The target is TsaB, a tRNA threonylcarbamoyladenosine biosynthesis protein from Wenzhouxiangellaceae: MIRLALETATEACSVALQINDELLVRRKIAARGHALLLLPWISELLAEASLDYGRLDALVVGRGPGGFTSLRIGLGVAQGIALARDLPVHPVSSLDALAESQAEDIDSPHLLALLDARMAEVYGACYRATPSGWSRQGEEFLAMPDAITLPQPGPWRAVGPGALRYRDSLSSMFRIEDFVEGWPDATALLRLADRNPAVSAQQLEPTYLRDQVADTGR

The starting binder is a 124-residue nanobody: QVQLVESGGGSVQAGGSLRLSCAASGSISSIDFMAWFRQAPGKGREGVAVILGGPVYRDAVKGRFTISQDNAKNTLYLQMNSLKPEDTAMYYCAAISFADFVKKGLGEKSFDYWGQGTQVTVSS

A model of the two together, with the target as the first chain:
């Protein structure tokens, strides 16, 4: 099975090519101009594996939440490939991928995954430890740190750039024993792909938590 | 402000070949990605081939069709070999700028410019 994964929701940009049990990866943190990296990286990985787009069986894509412009670049490339190839696309939450960065060393019953959403807000989700990794509890949210509600009192581990940026505020409000660096990346998307049903390219949509402000505002 | 004109369509028997051309004119410096689409009678429009760092083909045409681009002539080509009756469709050239790709992605509905199409008919 040959799958291509793209994660562009944050300033961490990555591409992974899965060839059965082997992975080829490109990644850069603090990336600017994700489109300038994404297409050359895909070409490099395919060439390195002596493959072309015709050998792909599926796509896996981070669907956010995350940066509007960067997210659309990744989804746009996936849509272009999928429309030409008629490939199934597995959309994976970028917050679930962030949580998956903590799946090898689960030593807390709860995980809070936070991405920086700018404007003093975070994108977040809560997770409970299970034998197979992290299981999301409730809905993904957009909130100021002091408006976050956790489903249990703790203890928690917090991961991601949103957790690190607002460490002092989060520490004063919640029982968080550890704040760790992590990013969503394309290898995590591949590990989560089979838990996320494939859609067609026409059905592929990013998660626009910030752009839902015009609804209720409650 | 960009005009795309397809040519090279026609009628051919199964197993035959055709070469489609798409000439771009006007403000062509605003075009960064071009693709071939097709639409069979009573069907939705579908992507056939696009160049994304390298060529990407619909599975049904891989090995039979070849997309290429001549930047000096601002022309996109589709060489179609071993044609089958199911290849019968109106073939469209489409284009989008990098700026609009960043805003809208690269799905069918994202493309800014479309030609009027050229008919390909493959008889059995």
């Amino acid at each position: 099975m040959i799958r291509l994964a793209l994660e562009t929701a944050t300033e961490a940009c990555s591409v992974a090519l899965q060839i059965n049990d082997e992975l080829l990866v490109r990644r850069k943190i603090a990336a600017r101009g994700h489109a300038l990296l994404l297409l050359p990286w895909i070409s490099e990985l395919l060439a390195e594996a002596s493959l072309d787009y015709g050998r792909l069986d599926a796509l896996v894509v981070g669907r956010g939440p995350g940066g509007f412009t960067s997210l659309r670049i990744g989804l746009g490339v996936a849509q272009g490939i999928a429309l030409a190839r008629d490939l199934p696309v597995h959309p994976v939450s970028s917050l679930d991928a962030l949580a998956e960065s903590q799946a090898e060393d689960i030593d807390s019953p709860h995980l809070l995954a936070l991405l920086d959403a700018r404007m003093a807000e975070v994108y977040g989700a809560c997770y409970r430890a299970t034998p197979s990794g992290w299981s999301r509890q409730g809905e993904e949210f957009l909130a100021m740190p002091d408006a976050i509600t956790l489903p249990q009192p703790g203890p928690w581990r917090a991961v991601g750039p949103g957790a690190l940026r607002y460490r002092d505020s989060l520490s004063s409000m919640f029982r968080i024993e550890d704040f760790v660096e992590g990013w969503p990346d394309a290898t995590a998307l591949l590990r989560l792909a089979d838990r996320n049903p494939a859609v067609s390219a026409q059905q592929l949509e990013p998660t626009y938590l910030r752009d839902q402000v015009a609804d209720t505002g409650r | 402000q960009v005009q795309l004109v397809e040519s090279g369509g026609g009628s051919v028997q199964a197993g035959g070949s055709l070469r489609l051309s798409c000439a771009a004119s006007g403000s062509i410096s605003s075009i960064d990605f071009m693709a071939w689409f097709r639409q069979a009678p009573g069907k939705g429009r579908e992507g056939v081939a696009v160049i994304l760092g390298g060529p990407v083909y619909r599975d049904a045409v891989k090995g039979r069709f070849t997309i290429s681009q001549d930047n000096a002539k601002n022309t996109l080509y589709l060489q179609m070999n071993s044609l089958k009756p199911e290849d019968t469709a109106m073939y469209y050239c489409a284009a989008i700028s990098f700026a609009d790709f960043v805003k809208k992605g690269l799905g069918e509905k994202s493309f800014d410019y479309w030609g009027q199409g050229t008919q390909v008919t493959v008889s059995s």

The site is mostly helical. With each chain numbered sequentially, the binder's CDR3 covers target A35 and the stretch from T69 to G80, while CDR1 meets target L39. CDR2 lies against target Y53, G80, I81 and A84, and binder D59 and K62 form salt bridges with target R85 and D52, respectively. All structures and outcomes here are computed estimates, not measurements.

## Design 1

In this model, V102F with L106G appears to leave the binder worse at binding. Originally, these CDR3 residues rest on target T69 and I73, and on G80, respectively. The variant has no reliable pose, but phenylalanine may crowd one patch while glycine uncovers the other. The starting sequence remains the working design.

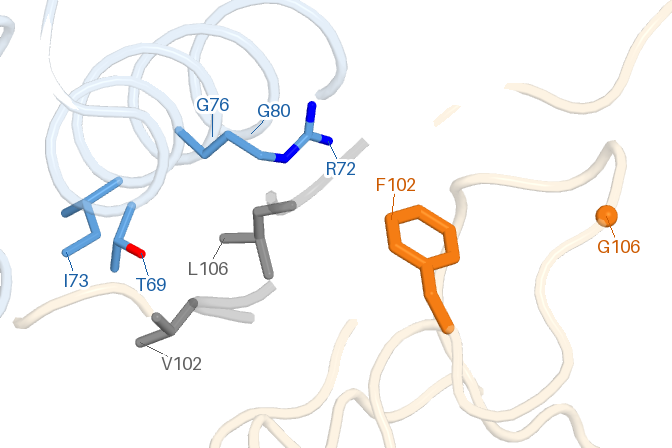
V102F and L106G overlaid on the earlier pose, with old side chains gray, new ones orange, and target residues, including T69, I73 and G80, blue. Only one of the repeated predictions is pictured each time, with dashes for its possible hydrogen bonds; the text goes by what most predictions agree on, which may be fewer bonds.

## Design 2

D59T, F101M and L106F together are expected to strengthen the complex greatly. In CDR3, F106 extends leucine's contact with target G80 to G76 and Q79, adding a backbone hydrogen bond to Q79. Glycines leave a helix face open, which plausibly suits a flat ring.

Binder M101 keeps target G76 but releases I73 and V77, and T59 gives up the R85 salt bridge. Binder F98 takes over I73 from V102, which gains a backbone hydrogen bond to target R72. The credit cannot be divided, and all three replacements enter the working design.

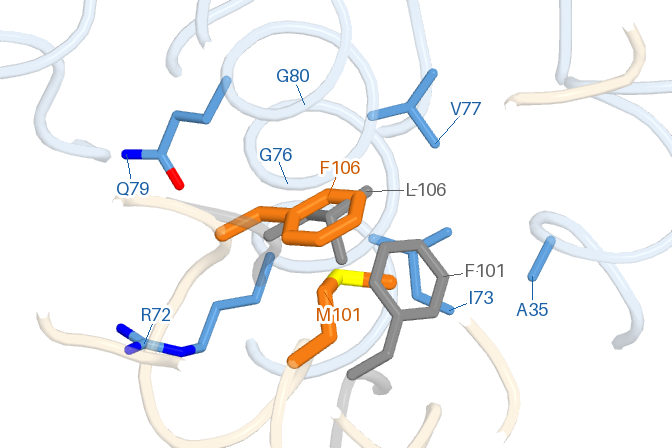
L106F and F101M beside target I73, G76, Q79 and G80.

## Design 3

With G54F, M101V and V102G, predicted affinity falls sharply. Binder G54 only grazes target S43 and Y53, whereas M101 and V102 sit on G76 and T69. No dependable pose emerges; shortening both CDR3 side chains may remove packing, and phenylalanine may not fit in CDR2.

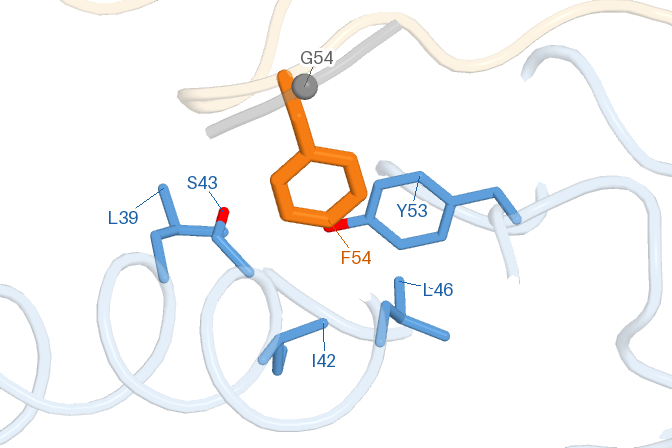
G54F overlaid on the earlier pose, near target S43 and Y53.

## Design 4

L52I, Y57D and E108R appear to make a much poorer binder in the model. L52, in CDR2, lies against target L39, G80 and I81, while the other two make little contact. Isoleucine branches nearer the backbone and could disturb that fit, although the variant's placement is too uncertain to tell.

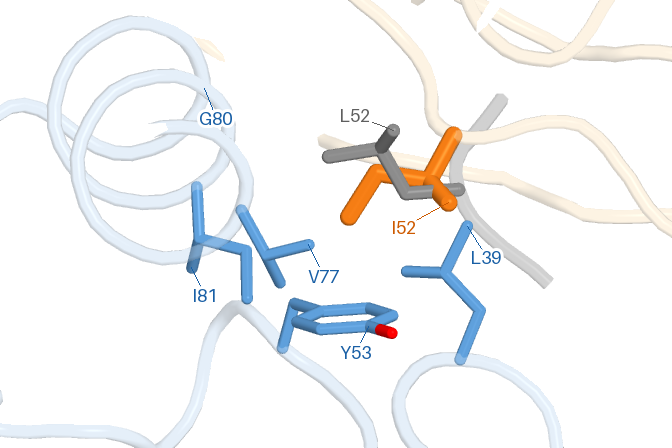
L52I among target L39, G80 and I81.

## Design 5

T59W with F106Y is expected to weaken the complex severely. Binder T59 only skims target A84 and R85, but F106 covers G76 and G80. Without a trustworthy pose, a buried tyrosine hydroxyl and an oversized tryptophan are both possible causes.

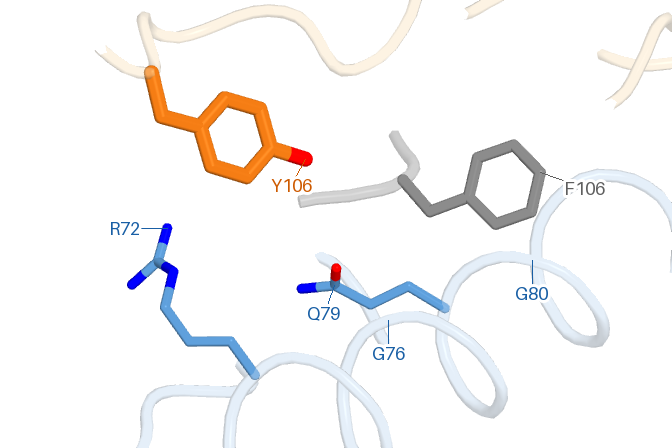
F106Y overlaid on the earlier pose, beside target G76, Q79 and G80.

## Design 6

With F98Y and G107L, predicted affinity rises. Binder Y98 keeps the phenylalanine's contacts with target A35 and I73. Further along CDR3, G107 scarcely reaches target L83, whereas leucine settles against Q79, A201 and Q202. This added packing may explain the gain, though it is not tested alone. Both replacements are carried forward.

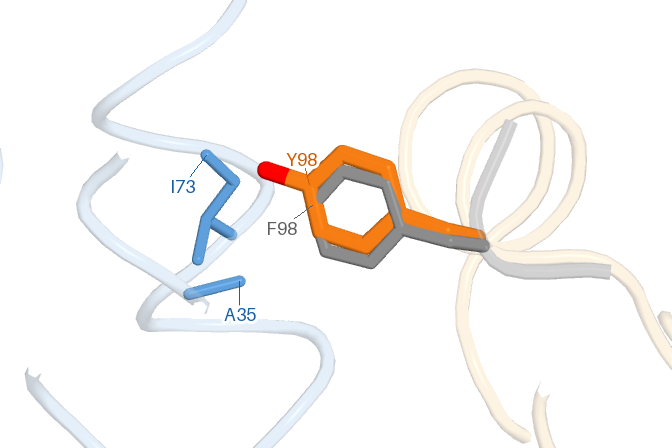
F98Y beside target A35 and I73.

## Design 7

In the model, V102W with K104E leaves the binder far less able to bind. V102 fits against target T69 and makes a backbone hydrogen bond to R72, which binder K104 just brushes. Glutamate might seem a good partner for arginine, but no credible pose supports that pairing, and tryptophan may be too large.

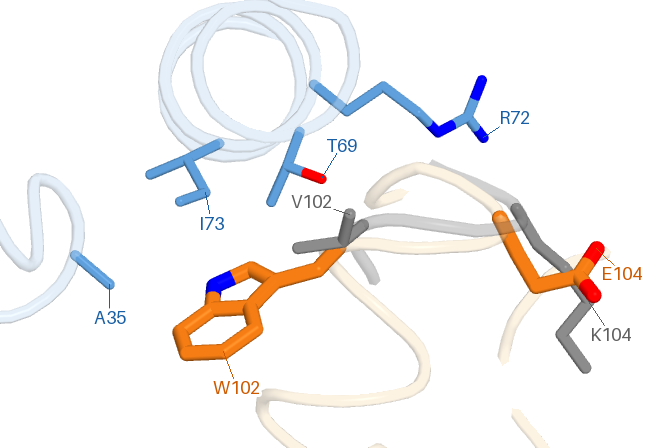
V102W and K104E near target T69, R72 and I73.

## Design 8

V50E with F106V is expected to destabilize the complex greatly. Binder V50 lies at the fringe of target G80, which F106 covers. The new contacts are uncertain, but valine probably cannot span the ring's footprint, and glutamate would bring charge to a nonpolar surface.

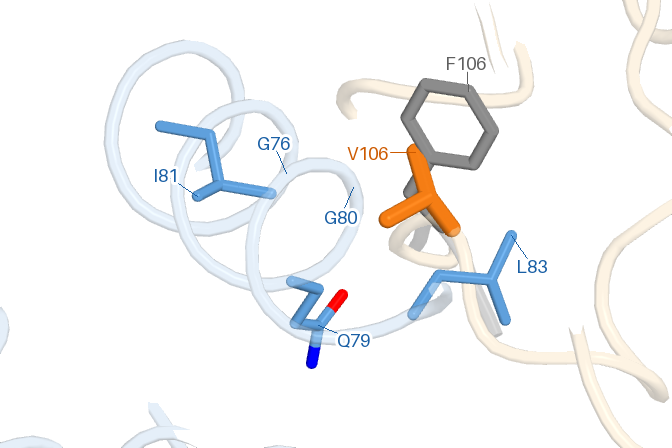
F106V overlaid on the earlier pose, beside target G76, Q79 and G80.

## Design 9

V102G and G105A send predicted affinity steeply down. The first removes the side chain resting on target T69; the second adds a methyl group near target Q79. Both could alter the conformations open to CDR3, though there is no reliable structure to check.

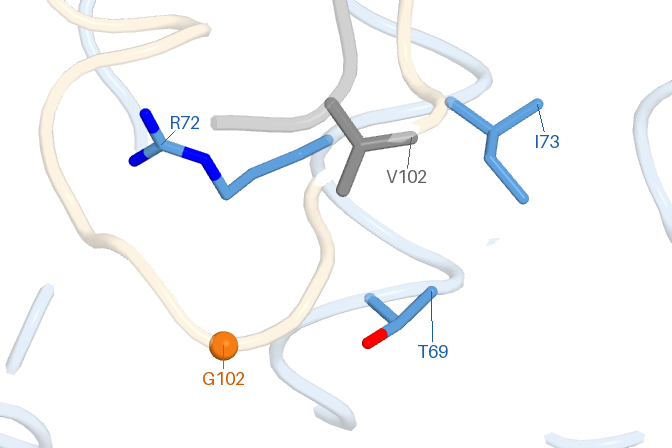
V102G overlaid on the earlier pose, near target T69, R72 and I73.

## Design 10

Y57W, Y98R and K104L appear to make modelled binding much worse. Of the original residues, only Y98 has substantial contact, with target A35 and I73. Arginine's charge may suit that nonpolar patch poorly, but the variant cannot be placed with confidence.

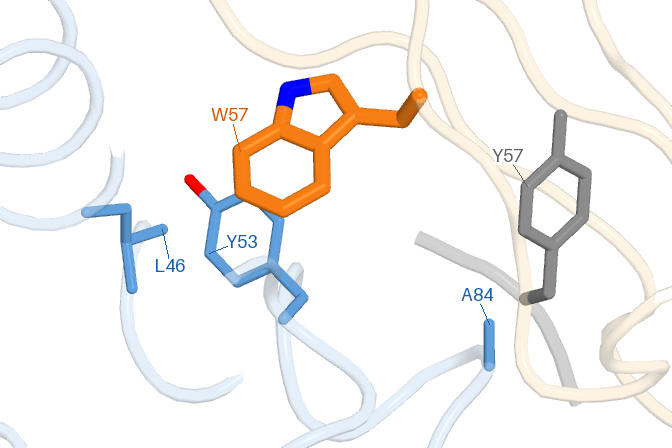
Y57W overlaid on the earlier pose, near target L46, Y53 and A84.

## Design 11

Y57S, T59N and L107F are expected to give a far weaker complex. Binder position 57 stays peripheral, N59 gains a hydrogen bond to target R85, and F107 keeps Q79 and Q202 but loses A201.

Elsewhere, binder K62 trades its D52 salt bridge for a hydrogen bond to the backbone of target G54. Binder V56 and V102 lose their packing against I81 and T69. These scattered losses may outweigh the new bonds.

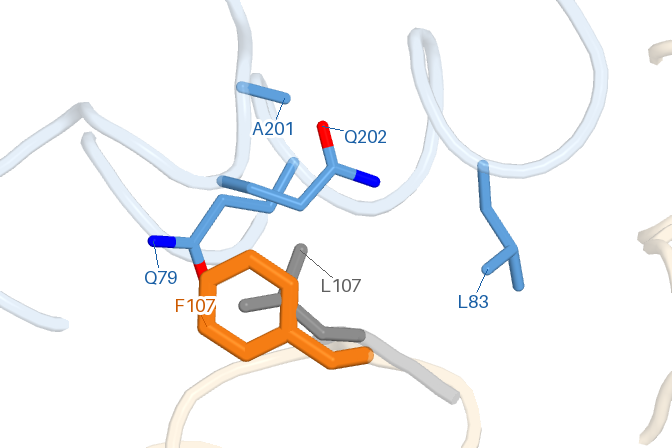
L107F beside target Q79, A201 and Q202.

## Design 12

With G54A and Y98M, predicted affinity goes up. Binder A54 rests on target Y53, which glycine hardly reaches. M98 keeps target A35 but releases I73, now contacted by binder M101. A methyl group may fill a small gap while CDR3 repacks, though the two effects are not separated. Both replacements join the working design.

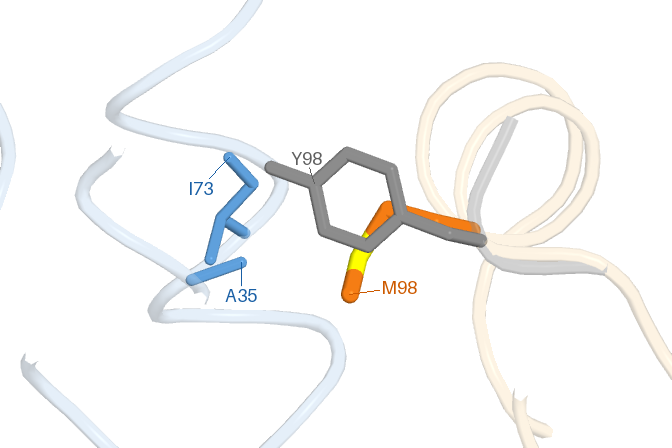
Y98M beside target A35 and I73.

## Design 13

In this model, F33E, V50P and R58K leave a much weaker binder. F33, in CDR1, covers target L39, while V50 and R58 make only glancing contacts. No convincing pose results. Glutamate would remove a hydrophobic contact and proline could distort the backbone, so little can be inferred about the conservative R58K.

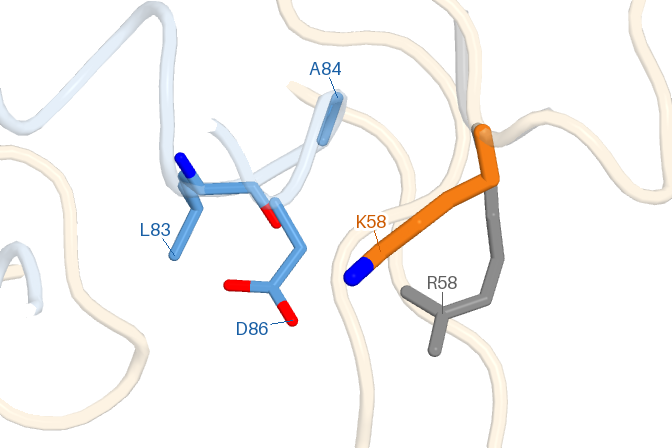
R58K overlaid on the earlier pose, near target L83, A84 and D86.

## Design 14

V102Y with L107Y is expected to weaken the complex. Both tyrosines preserve the existing packing. Y102 adds target I73 and a backbone hydrogen bond to R72, and Y107 hydrogen-bonds to Q79. However, binder L52, V56 and M101 lose target L39, A84 and I73, respectively, suggesting that the rings fit at the expense of other positions.

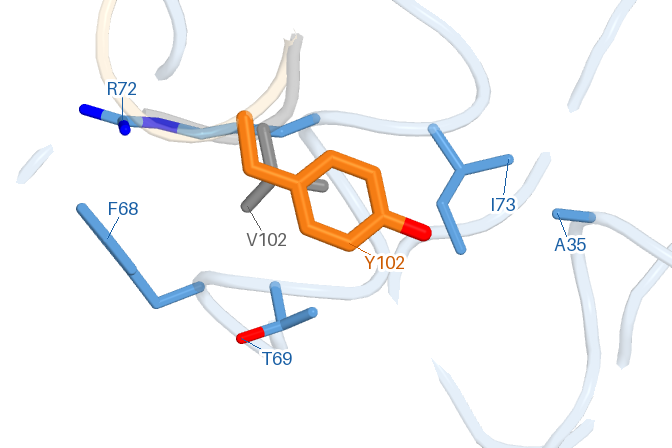
V102Y among target T69, R72 and I73.

## Design 15

With G53V and E108F, predicted affinity drops. In CDR2, valine exchanges glycine's backbone hydrogen bond to target S43 for packing against L39 and S43. Binder position 108 still only brushes target L83, and K62 loses its packing against target G54. The new packing may not repay these losses.

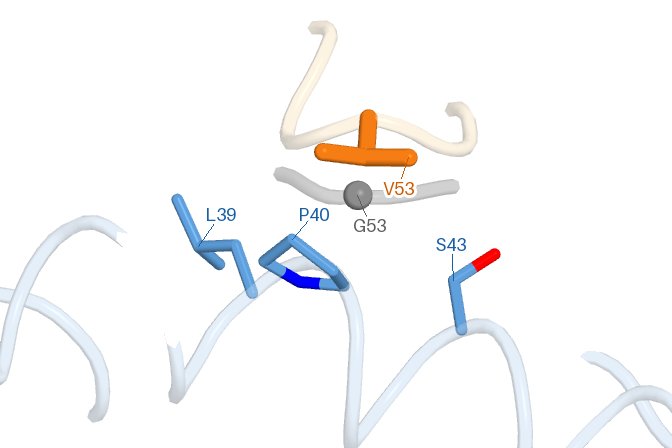
G53V beside target L39, P40 and S43.

## Design 16

A54W with F106H appears to impair modelled binding severely. Binder A54 fits against target Y53, and F106 spans G76, Q79 and G80. The new pose is unresolved, but tryptophan may overfill the first space, and histidine may be too polar for the second.

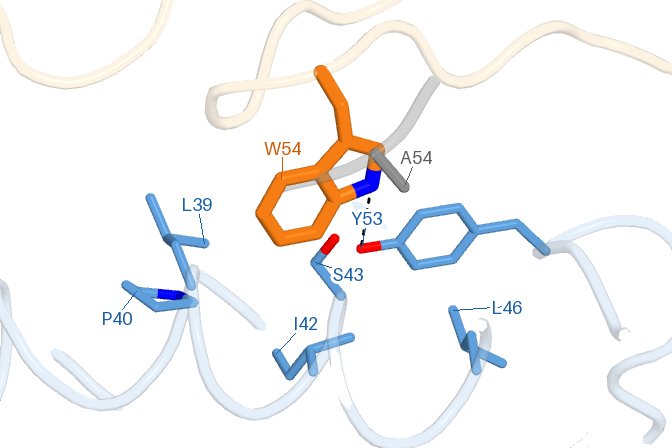
A54W near target L39, S43 and Y53.

## Design 17

L52W, G53W and T59D are expected to weaken the complex greatly. Binder L52 and G53 make backbone hydrogen bonds to target Y53 and S43, and adjacent tryptophans could disrupt this close approach. Aspartate at the peripheral position 59 might restore the salt bridge to target R85, but no reliable pose shows it.

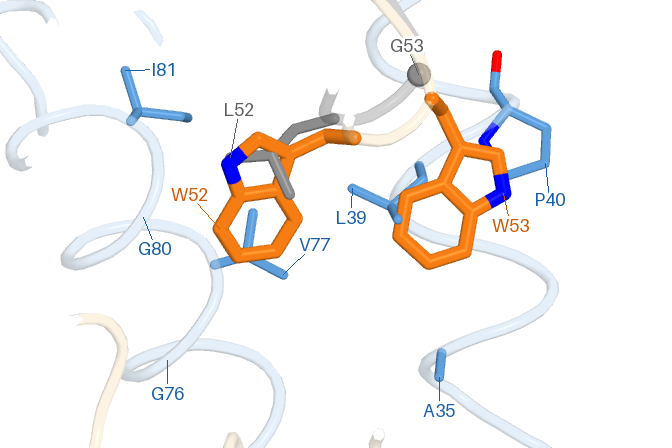
L52W and G53W overlaid on the earlier pose, near target L39, G80 and I81.

## What the predictions favor

Design 12 is the best overall, with a confidently modelled interface and far better predicted binding than the start. It carries G54A, D59T, F98M, F101M, L106F and G107L: QVQLVESGGGSVQAGGSLRLSCAASGSISSIDFMAWFRQAPGKGREGVAVILGAPVYRTAVKGRFTISQDNAKNTLYLQMNSLKPEDTAMYYCAAISMADMVKKGFLEKSFDYWGQGTQVTVSS

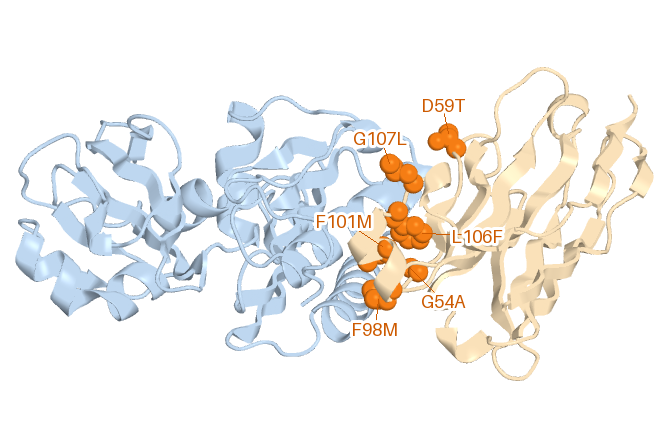
The final complex, with the target pale blue, the binder pale orange and side chains that differ from the start as orange spheres.

The predictions favor closely fitted, mostly nonpolar side chains. In CDR3, that means phenylalanine at 106 over target G76, Q79 and G80, leucine at 107 against Q79 and Q202, and compact valine at 102 against T69 and R72. Flexible methionines at 98 and 101 cover target A35, I73 and G76.

In CDR2, they favor leucine at 52 on target L39, G80 and I81, glycine at 53 beside S43, and small hydrophobic residues at 54 and 56 against Y53. Binder F33 covers target L39, F37 and F111 meet L83, and K62 supplies a positive charge for D52.

Because replacements are always combined, the cautions about single positions remain inferences. The predictions discourage bulky residues at binder positions 52 to 54, glycine or aromatics at 102, smaller or more polar residues at 106, aromatics at 107, and charges facing nonpolar patches. They favor adding contacts where the rest of the interface can keep its fit.